The target was a sulfurtransferase from Moraxellaceae, and the binder was a nanobody (VHH) of 125 residues.

Target sequence: MSTPTDSTLSSPNVINAALDQDGHLCDHTIWTPAIAQQLANTLNVDLDTERLAVLQHVRAFFVRFNHAPATRPLIKWLQQTLPDYDISNQKLQQLFNTGLVARHVNRLAGLPKPPNCL

Starting nanobody sequence: QVQLQESGGGLVQPGSSLRLSCAASGFDINKDLMHWVRQAPGKGPEWVSIILPDVDVTNYATSVKGRFSISRDNPSKTLYLQMNSLRPEDSAVYYCARIKFDLDSDDVSGDYDYRGQGTQVTVSS

A model of the two together, with the target as the first chain:
């Protein structure tokens, strides 16, 4: 389907106004799977059940520890909370089509940029 | 002192339901990673389910997804596993277990730092 008659016409101005200069949501509490998909479109990623579960688990980290996880705590957390997903840095790069895993997984999860992340 | 005590197991027929309980004391079950793990005779431990801290986000092993449901009740400090449509391969000793997540360490502790004595579930025709 080449025509943008469906999801591409939803709320684009709402997303832009809700993002900071790094492209992260300013307010993590407004996050929804629909917002996550809009952010994932910038990486050419379609969020399926597996990818959404990863994002929801990253958000659970933020609620528990009150900061976004950097790469190593991110991977350790996901390995412990999604043991059947075979989480690794490489797996996350493939799931989210990016070499900047901590940056973009947190971004799609509606969380701020992690400390010391480029 | 951390204590976990499982109950609710029994001998049931295939297709039956059981609800397991895990009474916790000495810590806040809403703040740690809480799991159900099972072990059948002659097999290694098998992870069954997790519930994440502070939220109602859960995950399940593929073999139980759609049939089992983990929950917690914070006032009673109790973790639950609702098991529906039980099969003979679900027969095992079921343990509730805690993992303490350490943000600041490279240590290799992926092991459960505490679990109870377990409760036996036997599904037999």
């Amino acid at each position: 389907m080449s025509t943008p008659t469906d999801s591409t016409l939803s709320s684009p101005n709402v997303i832009n106004a809700a993002l900071d200069q790094d492209g992260h949501l300013c307010d993590h509490t407004i996050w929804t799977p629909a917002i996550a998909q809009q952010l994932a479109n910038t990486l050419n990623v379609d969020l399926d059940t597996e990818r959404l579960a990863v994002l929801q688990h990253v958000r659970a980290f933020f609620v528990r520890f009150n900061h976004a996880p950097a790469t190593r705590p991110l991977i350790k957390w996901l390995q412990q909370t999604l043991p059947d997903y075979d989480i690794s840095n490489q797996k996350l790069q493939q799931l989210f089509n990016t070499g900047l895993v901590a940056r973009h997984v947190n971004r799609l999860a509606g969380l701020p940029k992690p400390p010391n992340c480029l | 002192q951390v204590q976990l005590q499982e109950s609710g197991g029994g001998l049931v027929q295939p297709g039956s339901s059981l609800r397991l309980s895990c009474a916790a004391s000495g810590f806040d079950i809403n703040k740690d990673l809480m799991h159900w793990v099972r072990q059948a005779p002659g097999k290694g431990p098998e992870w069954v389910s997790i519930i994440l801290p502070d939220v109602d986000v859960t995950n399940y092993a593929t073999s139980v997804k759609g049939r089992f449901s983990i929950s917690r009740d914070n006032p009673s400090k109790t973790l639950y596993l609702q098991m529906n449509s039980l099969r003979p391969e679900d027969s095992a000793v079921y343990y509730c277990a805690r993992i303490k997540f350490d943000l600041d360490s490279d240590d290799v502790s992926g092991d459960y730092d505490y679990r109870g004595q377990g409760t036996q579930v036997t599904v037999s025709s």

The site was largely helical. It comprised target residues Q56 to F65 and R72 to T81, with adjoining loops, and presented the aromatic F61, F65 and W77 alongside the basic R64, R72 and K76. Numbering is sequential along each chain and follows no antibody scheme.

In the starting nanobody, CDR1 met target R64, W77 and T81, CDR2 spanned both helical stretches, and framework W47 rested against target P83 and D84. CDR3 reached the target's aromatic residues as well as its R72, K76 and Q80. All structures were predicted, and all binding outcomes were computed from their interfaces rather than measured. Each mutant was made from, and compared with, the best design so far, termed the baseline.

## L33F/D102S

The binder with L33F/D102S was predicted to be a far weaker hit than the baseline. L33 in CDR1 had lain against target W77 and T81, while D102 in CDR3 had formed a backbone hydrogen bond with target K76. The mutant could not be placed reliably on the target, so its contacts offered no explanation, and neither substitution could be singled out. The starting design was retained.

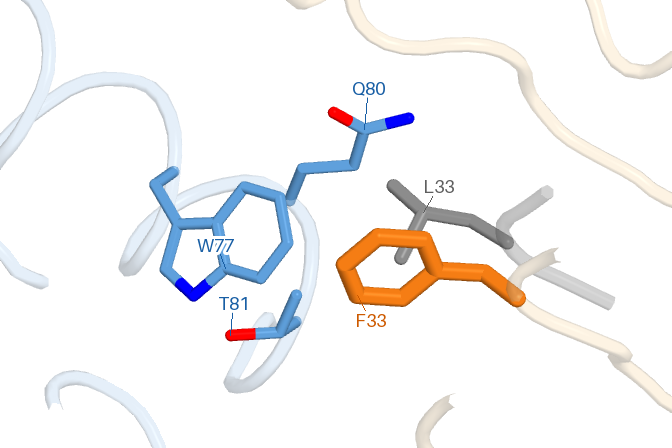
Binder L33F beside target W77, Q80 and T81, with the old side chain in gray, the new one in orange and target residues in blue. Each close-up shows one of several predicted models, with close polar atoms joined by dashes; a bond that most other predictions lack is treated as absent in the text.

## K31E

For the K31E variant, predicted affinity stayed about level with the baseline. This CDR1 residue kept its backbone hydrogen bond with target R64 but lost its packing there. A bond made through the backbone would plausibly tolerate the charge reversal, and the glutamate formed no salt bridge with the arginine. K31E was not carried forward.

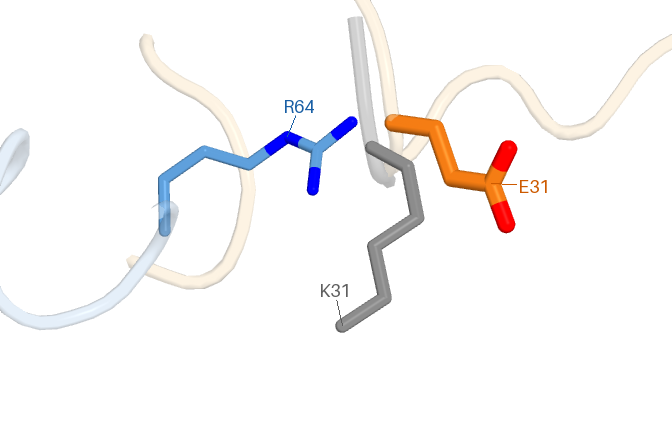
Binder K31E beside target R64.

## L33Y

The modelled interaction between the target and the L33Y variant suffered greatly. Whereas the leucine had fitted against target W77 and T81, the tyrosine mutant had no dependable binding orientation. Together with L33F/D102S, this suggested that an aromatic ring was too bulky for binder position 33. Leucine was kept.

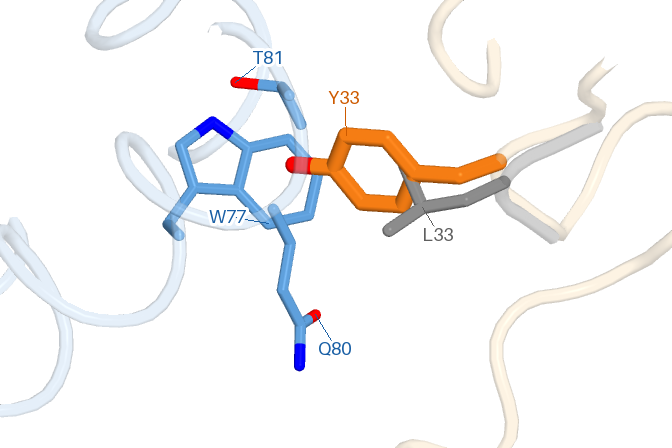
Binder L33Y, superimposed on the earlier design's pose, with target W77, Q80 and T81.

## I99Q

I99Q gave a far stronger predicted hit than the baseline. The CDR3 isoleucine had only grazed target Q80, whereas glutamine packed against it. Further contacts appeared between binder L33 and target Q80, binder V55 and target A60, and binder F101 and target P73. The longer, polar side chain probably suited the target glutamine better and let the surrounding loops settle closer. This mutant became the baseline.

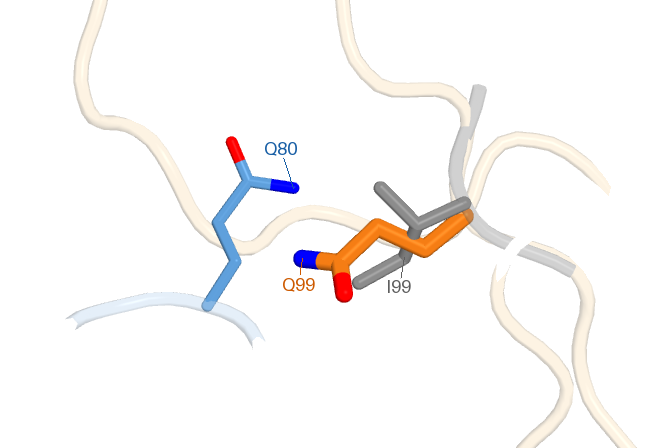
Binder I99Q beside target Q80.

## D54L/V55T

For the D54L/V55T variant, computed affinity rose above the baseline. In CDR2, D54 had made only glancing contact with target V63 and R64, but L54 sat against both. T55 met target A60 and V63, as the valine had. Leucine plausibly complemented the target valine and the aliphatic stem of the arginine, although neither substitution was tested alone. Both joined I99Q in the baseline.

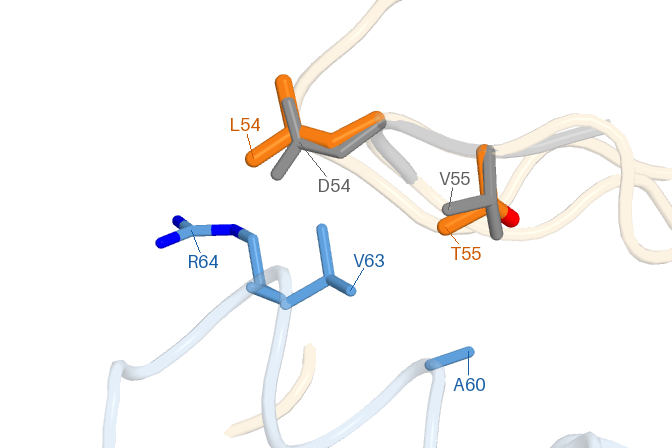
Binder D54L/V55T with target A60, V63 and R64.

## F101W

The predicted interaction suffered severely with F101W. In CDR3, F101 had been surrounded by target F61, F65, P73, K76, W77 and Q80, and tryptophan touched the same residues. However, binder L33 lost contact with target T81, whose backbone gained a hydrogen bond from binder N59. The larger ring may have shifted the nanobody, though these modest changes did not fully explain so large a loss. The baseline was unchanged.

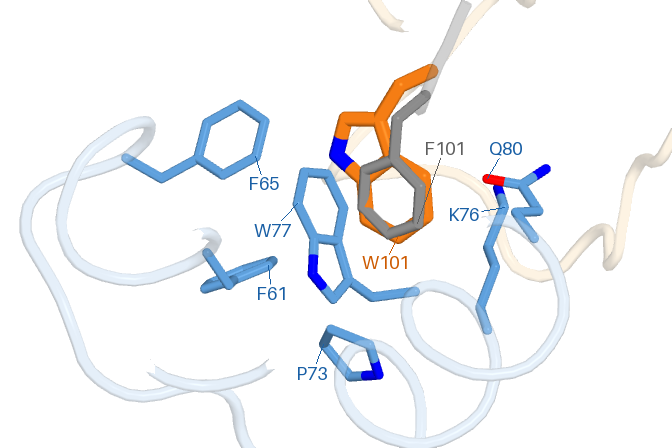
Binder F101W among target F61, F65, P73, K76, W77 and Q80.

## D106G

The binder with D106G was modelled as a weaker hit than the baseline. The CDR3 aspartate had lain against target R72 and formed a salt bridge with it. Glycine made no persistent contact, and binder V108 also lost its packing with target K76. Removal of the charge pair, perhaps compounded by a more flexible loop, was the likely cause. D106 was retained.

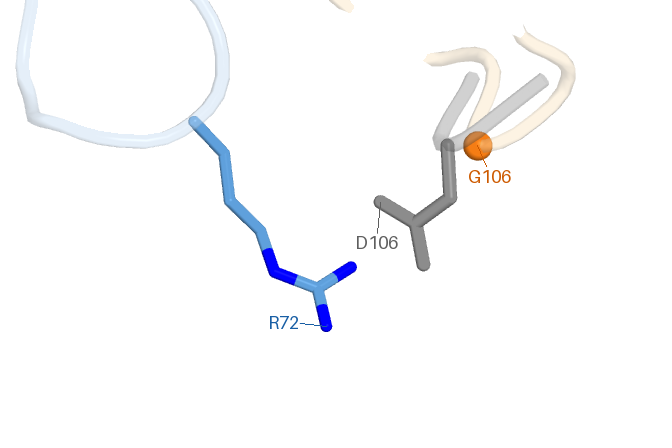
Binder D106G beside target R72.

## F101L

For the F101L variant, predicted affinity fell sharply. Leucine kept target F65 and W77 and reached R64, but lost F61, P73, K76 and Q80. Binder Q99 and V108 also parted from target Q80 and K76, respectively, while binder N59 gained a hydrogen bond to the backbone of target T81. A smaller aliphatic group apparently could not fill the space occupied by the flat ring, and the mutant was discarded.

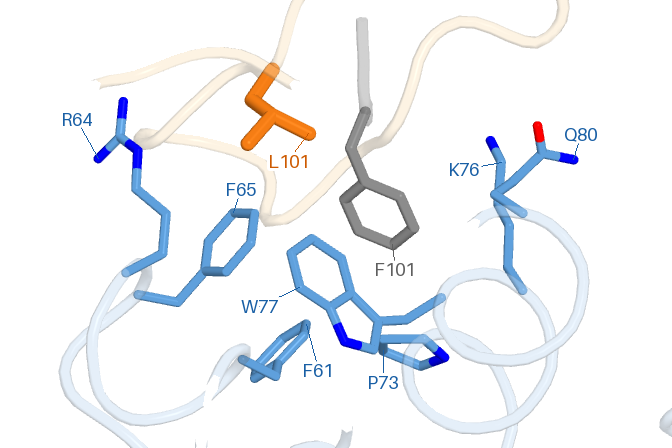
Binder F101L among target F61, R64, F65, P73, K76, W77 and Q80.

## S105F

The computed interaction between the target and the S105F variant suffered. S105 in CDR3 had made a backbone hydrogen bond with target K76, whereas phenylalanine leaned on target R72 instead. The ring may have drawn the loop out of its hydrogen-bonding geometry for too little packing in return. Serine remained in the baseline.

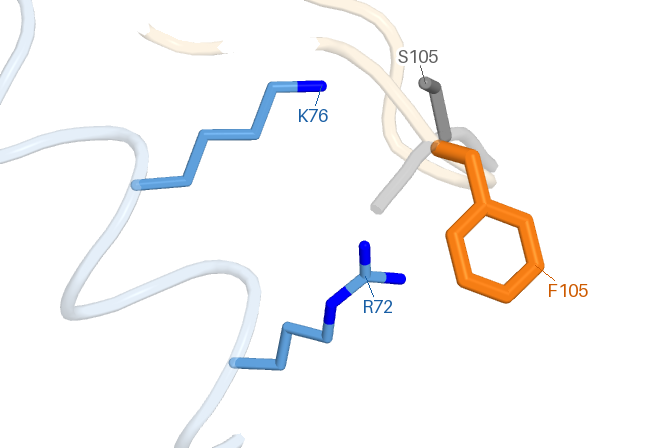
Binder S105F with target R72 and K76.

## T55V/S105R

T55V/S105R gave a predicted hit comparable to the baseline. Binder V55 kept target V63 but lost A60, and binder R105 preserved the backbone hydrogen bond with target K76.

Elsewhere in CDR3, L103 left target F61 and F65 for contact with P73 and a backbone hydrogen bond with R72. Binder S109 reached target P83, and binder F101 lost target Q80. These gains and losses may have cancelled out, and neither substitution was adopted.

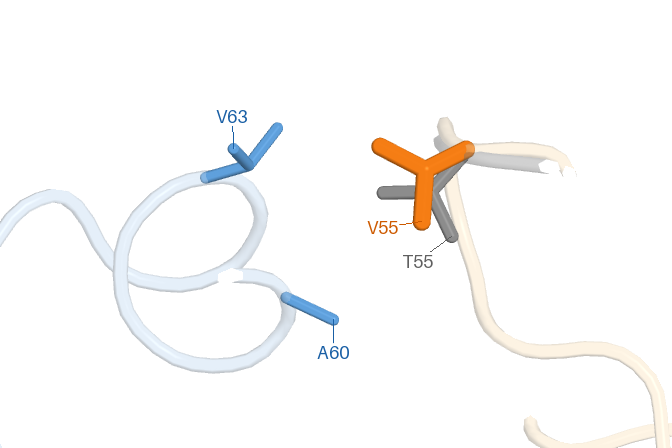
Binder T55V with target A60 and V63.

## L54Y/F101M

For the L54Y/F101M variant, modelled affinity fell far below the baseline. Binder L54 had covered target V63 and R64, and binder F101 had occupied the target's aromatic patch, but no trustworthy arrangement emerged for the mutant. Losing the phenyl ring was a plausible cause given F101L, although the tyrosine could also have contributed. The baseline stood.

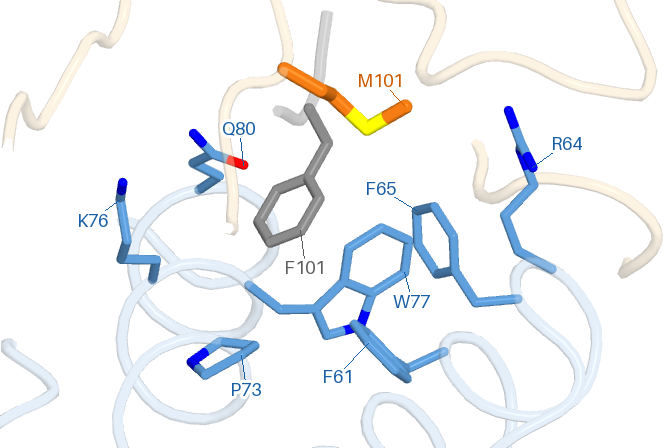
Binder F101M among target F61, R64, F65, P73, K76, W77 and Q80.

## S105Y

The predicted interaction suffered with S105Y. The backbone hydrogen bond with target K76 disappeared, and the tyrosine found no stable partner. Both aromatic replacements at binder position 105 had thus lost this bond, whereas the mutant carrying arginine had kept it, which pointed to side-chain shape more than size alone. S105Y was set aside.

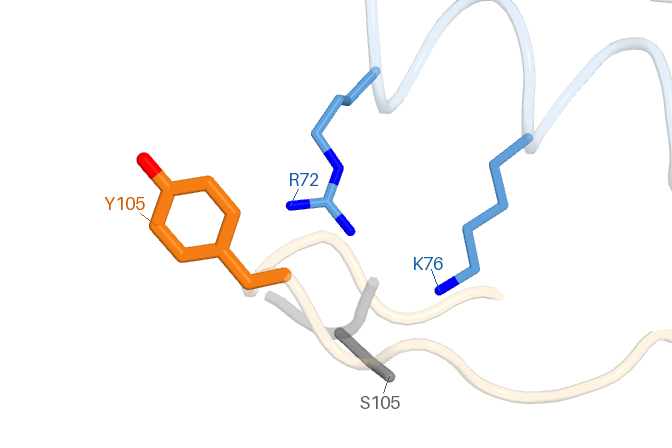
Binder S105Y with target R72 and K76.

## T55V/Q99I

The binder with T55V/Q99I, which restored two starting residues, was predicted to be a far weaker hit. Binder V55 lost target A60 while keeping V63, and binder I99 again scarcely reached target Q80. Because I99Q alone had produced a large gain and T55V had been tolerated alongside S105R, position 99 probably accounted for most of the decline. Neither reversion was kept.

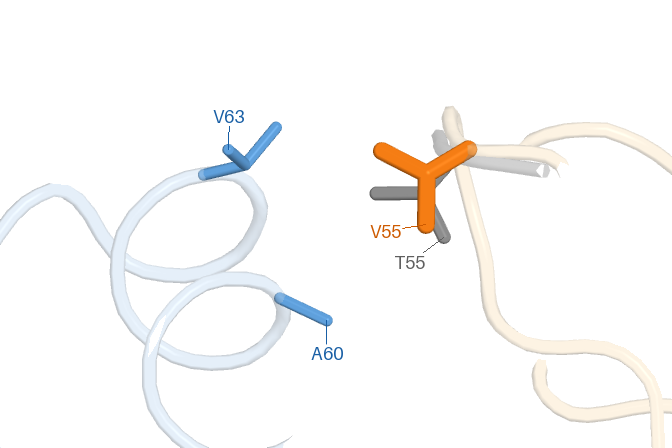
Binder T55V beside target A60 and V63.

## L103E

For the L103E variant, predicted affinity rose relative to the baseline. The CDR3 leucine had rested on target F61 and F65. Glutamate kept target F61, exchanged F65 for P73 and formed a hydrogen bond with H67. Its methylene groups presumably preserved some nonpolar contact while its carboxylate supplied a polar interaction unavailable to leucine. L103E was added to the baseline.

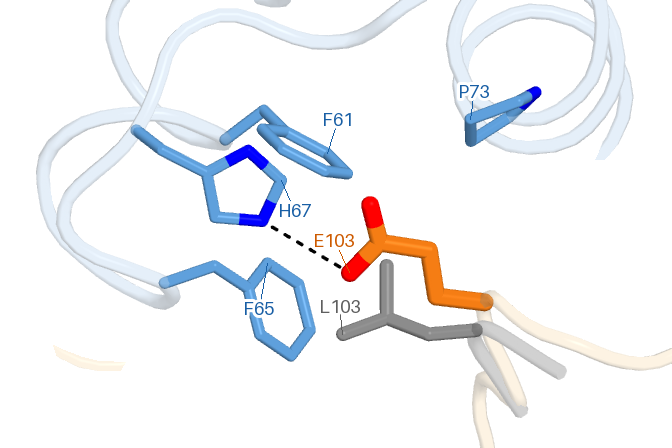
Binder L103E with target F61, F65, H67 and P73.

## K31E/L33N

The modelled interaction between the target and the K31E/L33N variant suffered. Binder E31 kept the backbone hydrogen bond with target R64. Binder L33 had packed against target W77, Q80 and T81, whereas asparagine packed only against W77 and hydrogen-bonded to Q80. Since K31E had been neutral on an earlier baseline, the likelier cause was lost nonpolar contact at position 33, which the new bond did not offset. The mutant was dropped.

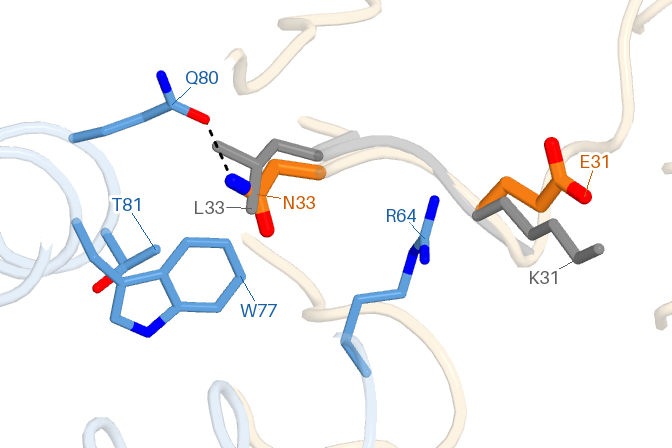
Binder K31E/L33N with target R64, W77, Q80 and T81.

## L52Y/F101M

L52Y/F101M gave a far weaker computed hit than the baseline. L52 in CDR2 had bridged the helical stretches through target H57, A60, W77 and T81, and binder F101 had also pressed against target W77. The mutant's placement was too uncertain for contacts to be assigned. Crowding by tyrosine, loss of the phenyl ring, or both could have been responsible, and neither substitution was carried forward.

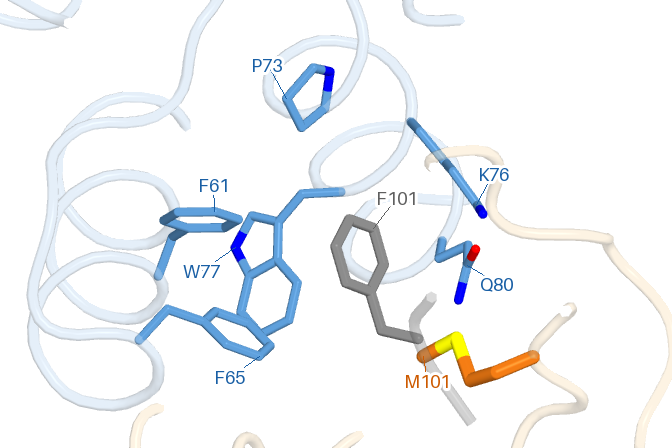
Binder F101M, superimposed on the earlier design's pose, with target F61, F65, P73, K76, W77 and Q80.

## E103W

For the E103W variant, expected affinity fell. Tryptophan lay against target F61, F65 and H67, but gave up the glutamate's hydrogen bond with H67 and its contact with P73. As leucine had also fared worse than glutamate, this position appeared to gain more from a polar partner for the histidine than from hydrophobic bulk. Binder E103 was retained.

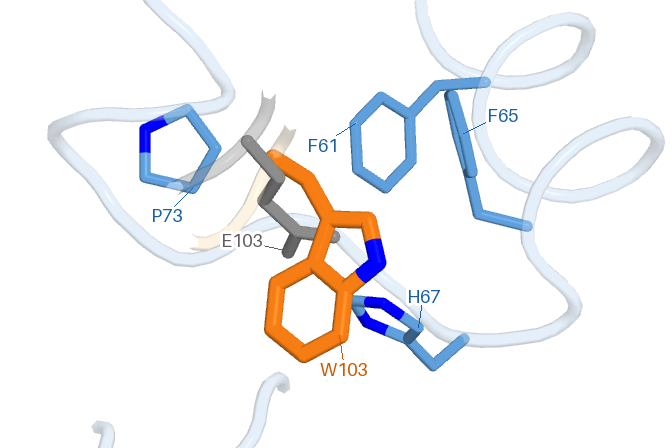
Binder E103W with target F61, F65, H67 and P73.

## L33I/Q99S

The predicted interaction suffered with L33I/Q99S. Binder I33 still met target W77, Q80 and T81, but binder S99 only brushed target Q80. Binder L52 also lost target W77, while binder I50 gained target P83. Serine was probably too short to replace glutamine, and the branching of isoleucine may have disturbed its neighbours, but the two effects could not be separated. The baseline was unchanged.

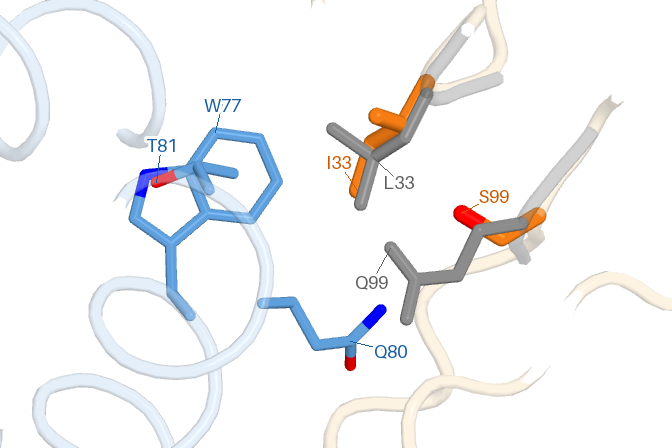
Binder L33I/Q99S with target W77, Q80 and T81.

## The final design and the preferences of the site

The best design overall carried D54L/V55T/I99Q/L103E. Its interface was modelled with confidence, and it was predicted to bind far better than the starting nanobody.

Final nanobody sequence: QVQLQESGGGLVQPGSSLRLSCAASGFDINKDLMHWVRQAPGKGPEWVSIILPLTDVTNYATSVKGRFSISRDNPSKTLYLQMNSLRPEDSAVYYCARQKFDEDSDDVSGDYDYRGQGTQVTVSS

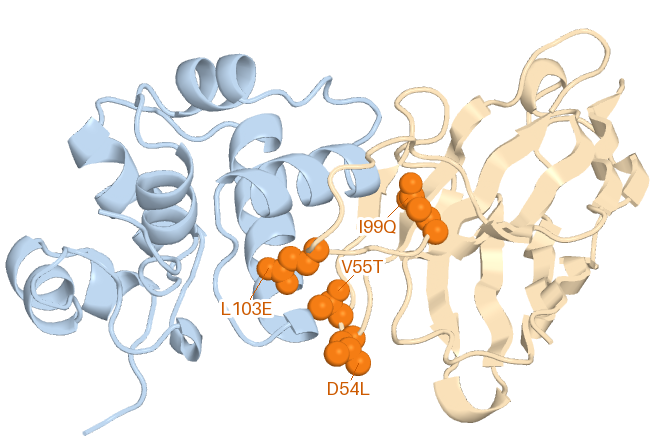
The whole final complex, with the target in pale blue, the binder in pale orange and the side chains that differ from the start as orange spheres.

The predictions favored a closely fitted hydrophobic core around target W77. Binder position 101 was best served by phenylalanine, set among target F61, F65 and W77, and position 33 by leucine. Binder L52 linked the helical stretches, though it was never varied alone. Nearby, the binder pair L54 and T55 suited the surface formed by target A60, V63 and R64.

Around this core, the predictions favored polar side chains with enough reach for a particular partner: glutamine at binder position 99 for target Q80, glutamate at 103 for target H67, and aspartate at 106 for target R72. Binder position 105 did best with a residue such as serine that preserved the backbone hydrogen bond with target K76, whereas position 31 accepted either lysine or glutamate.

On the same computed evidence, the binder changes to avoid were aromatic rings at 33 or 105, a larger ring or an aliphatic side chain at 101, isoleucine at 99, hydrophobic residues at 103, and removal of the acidic side chain at 106.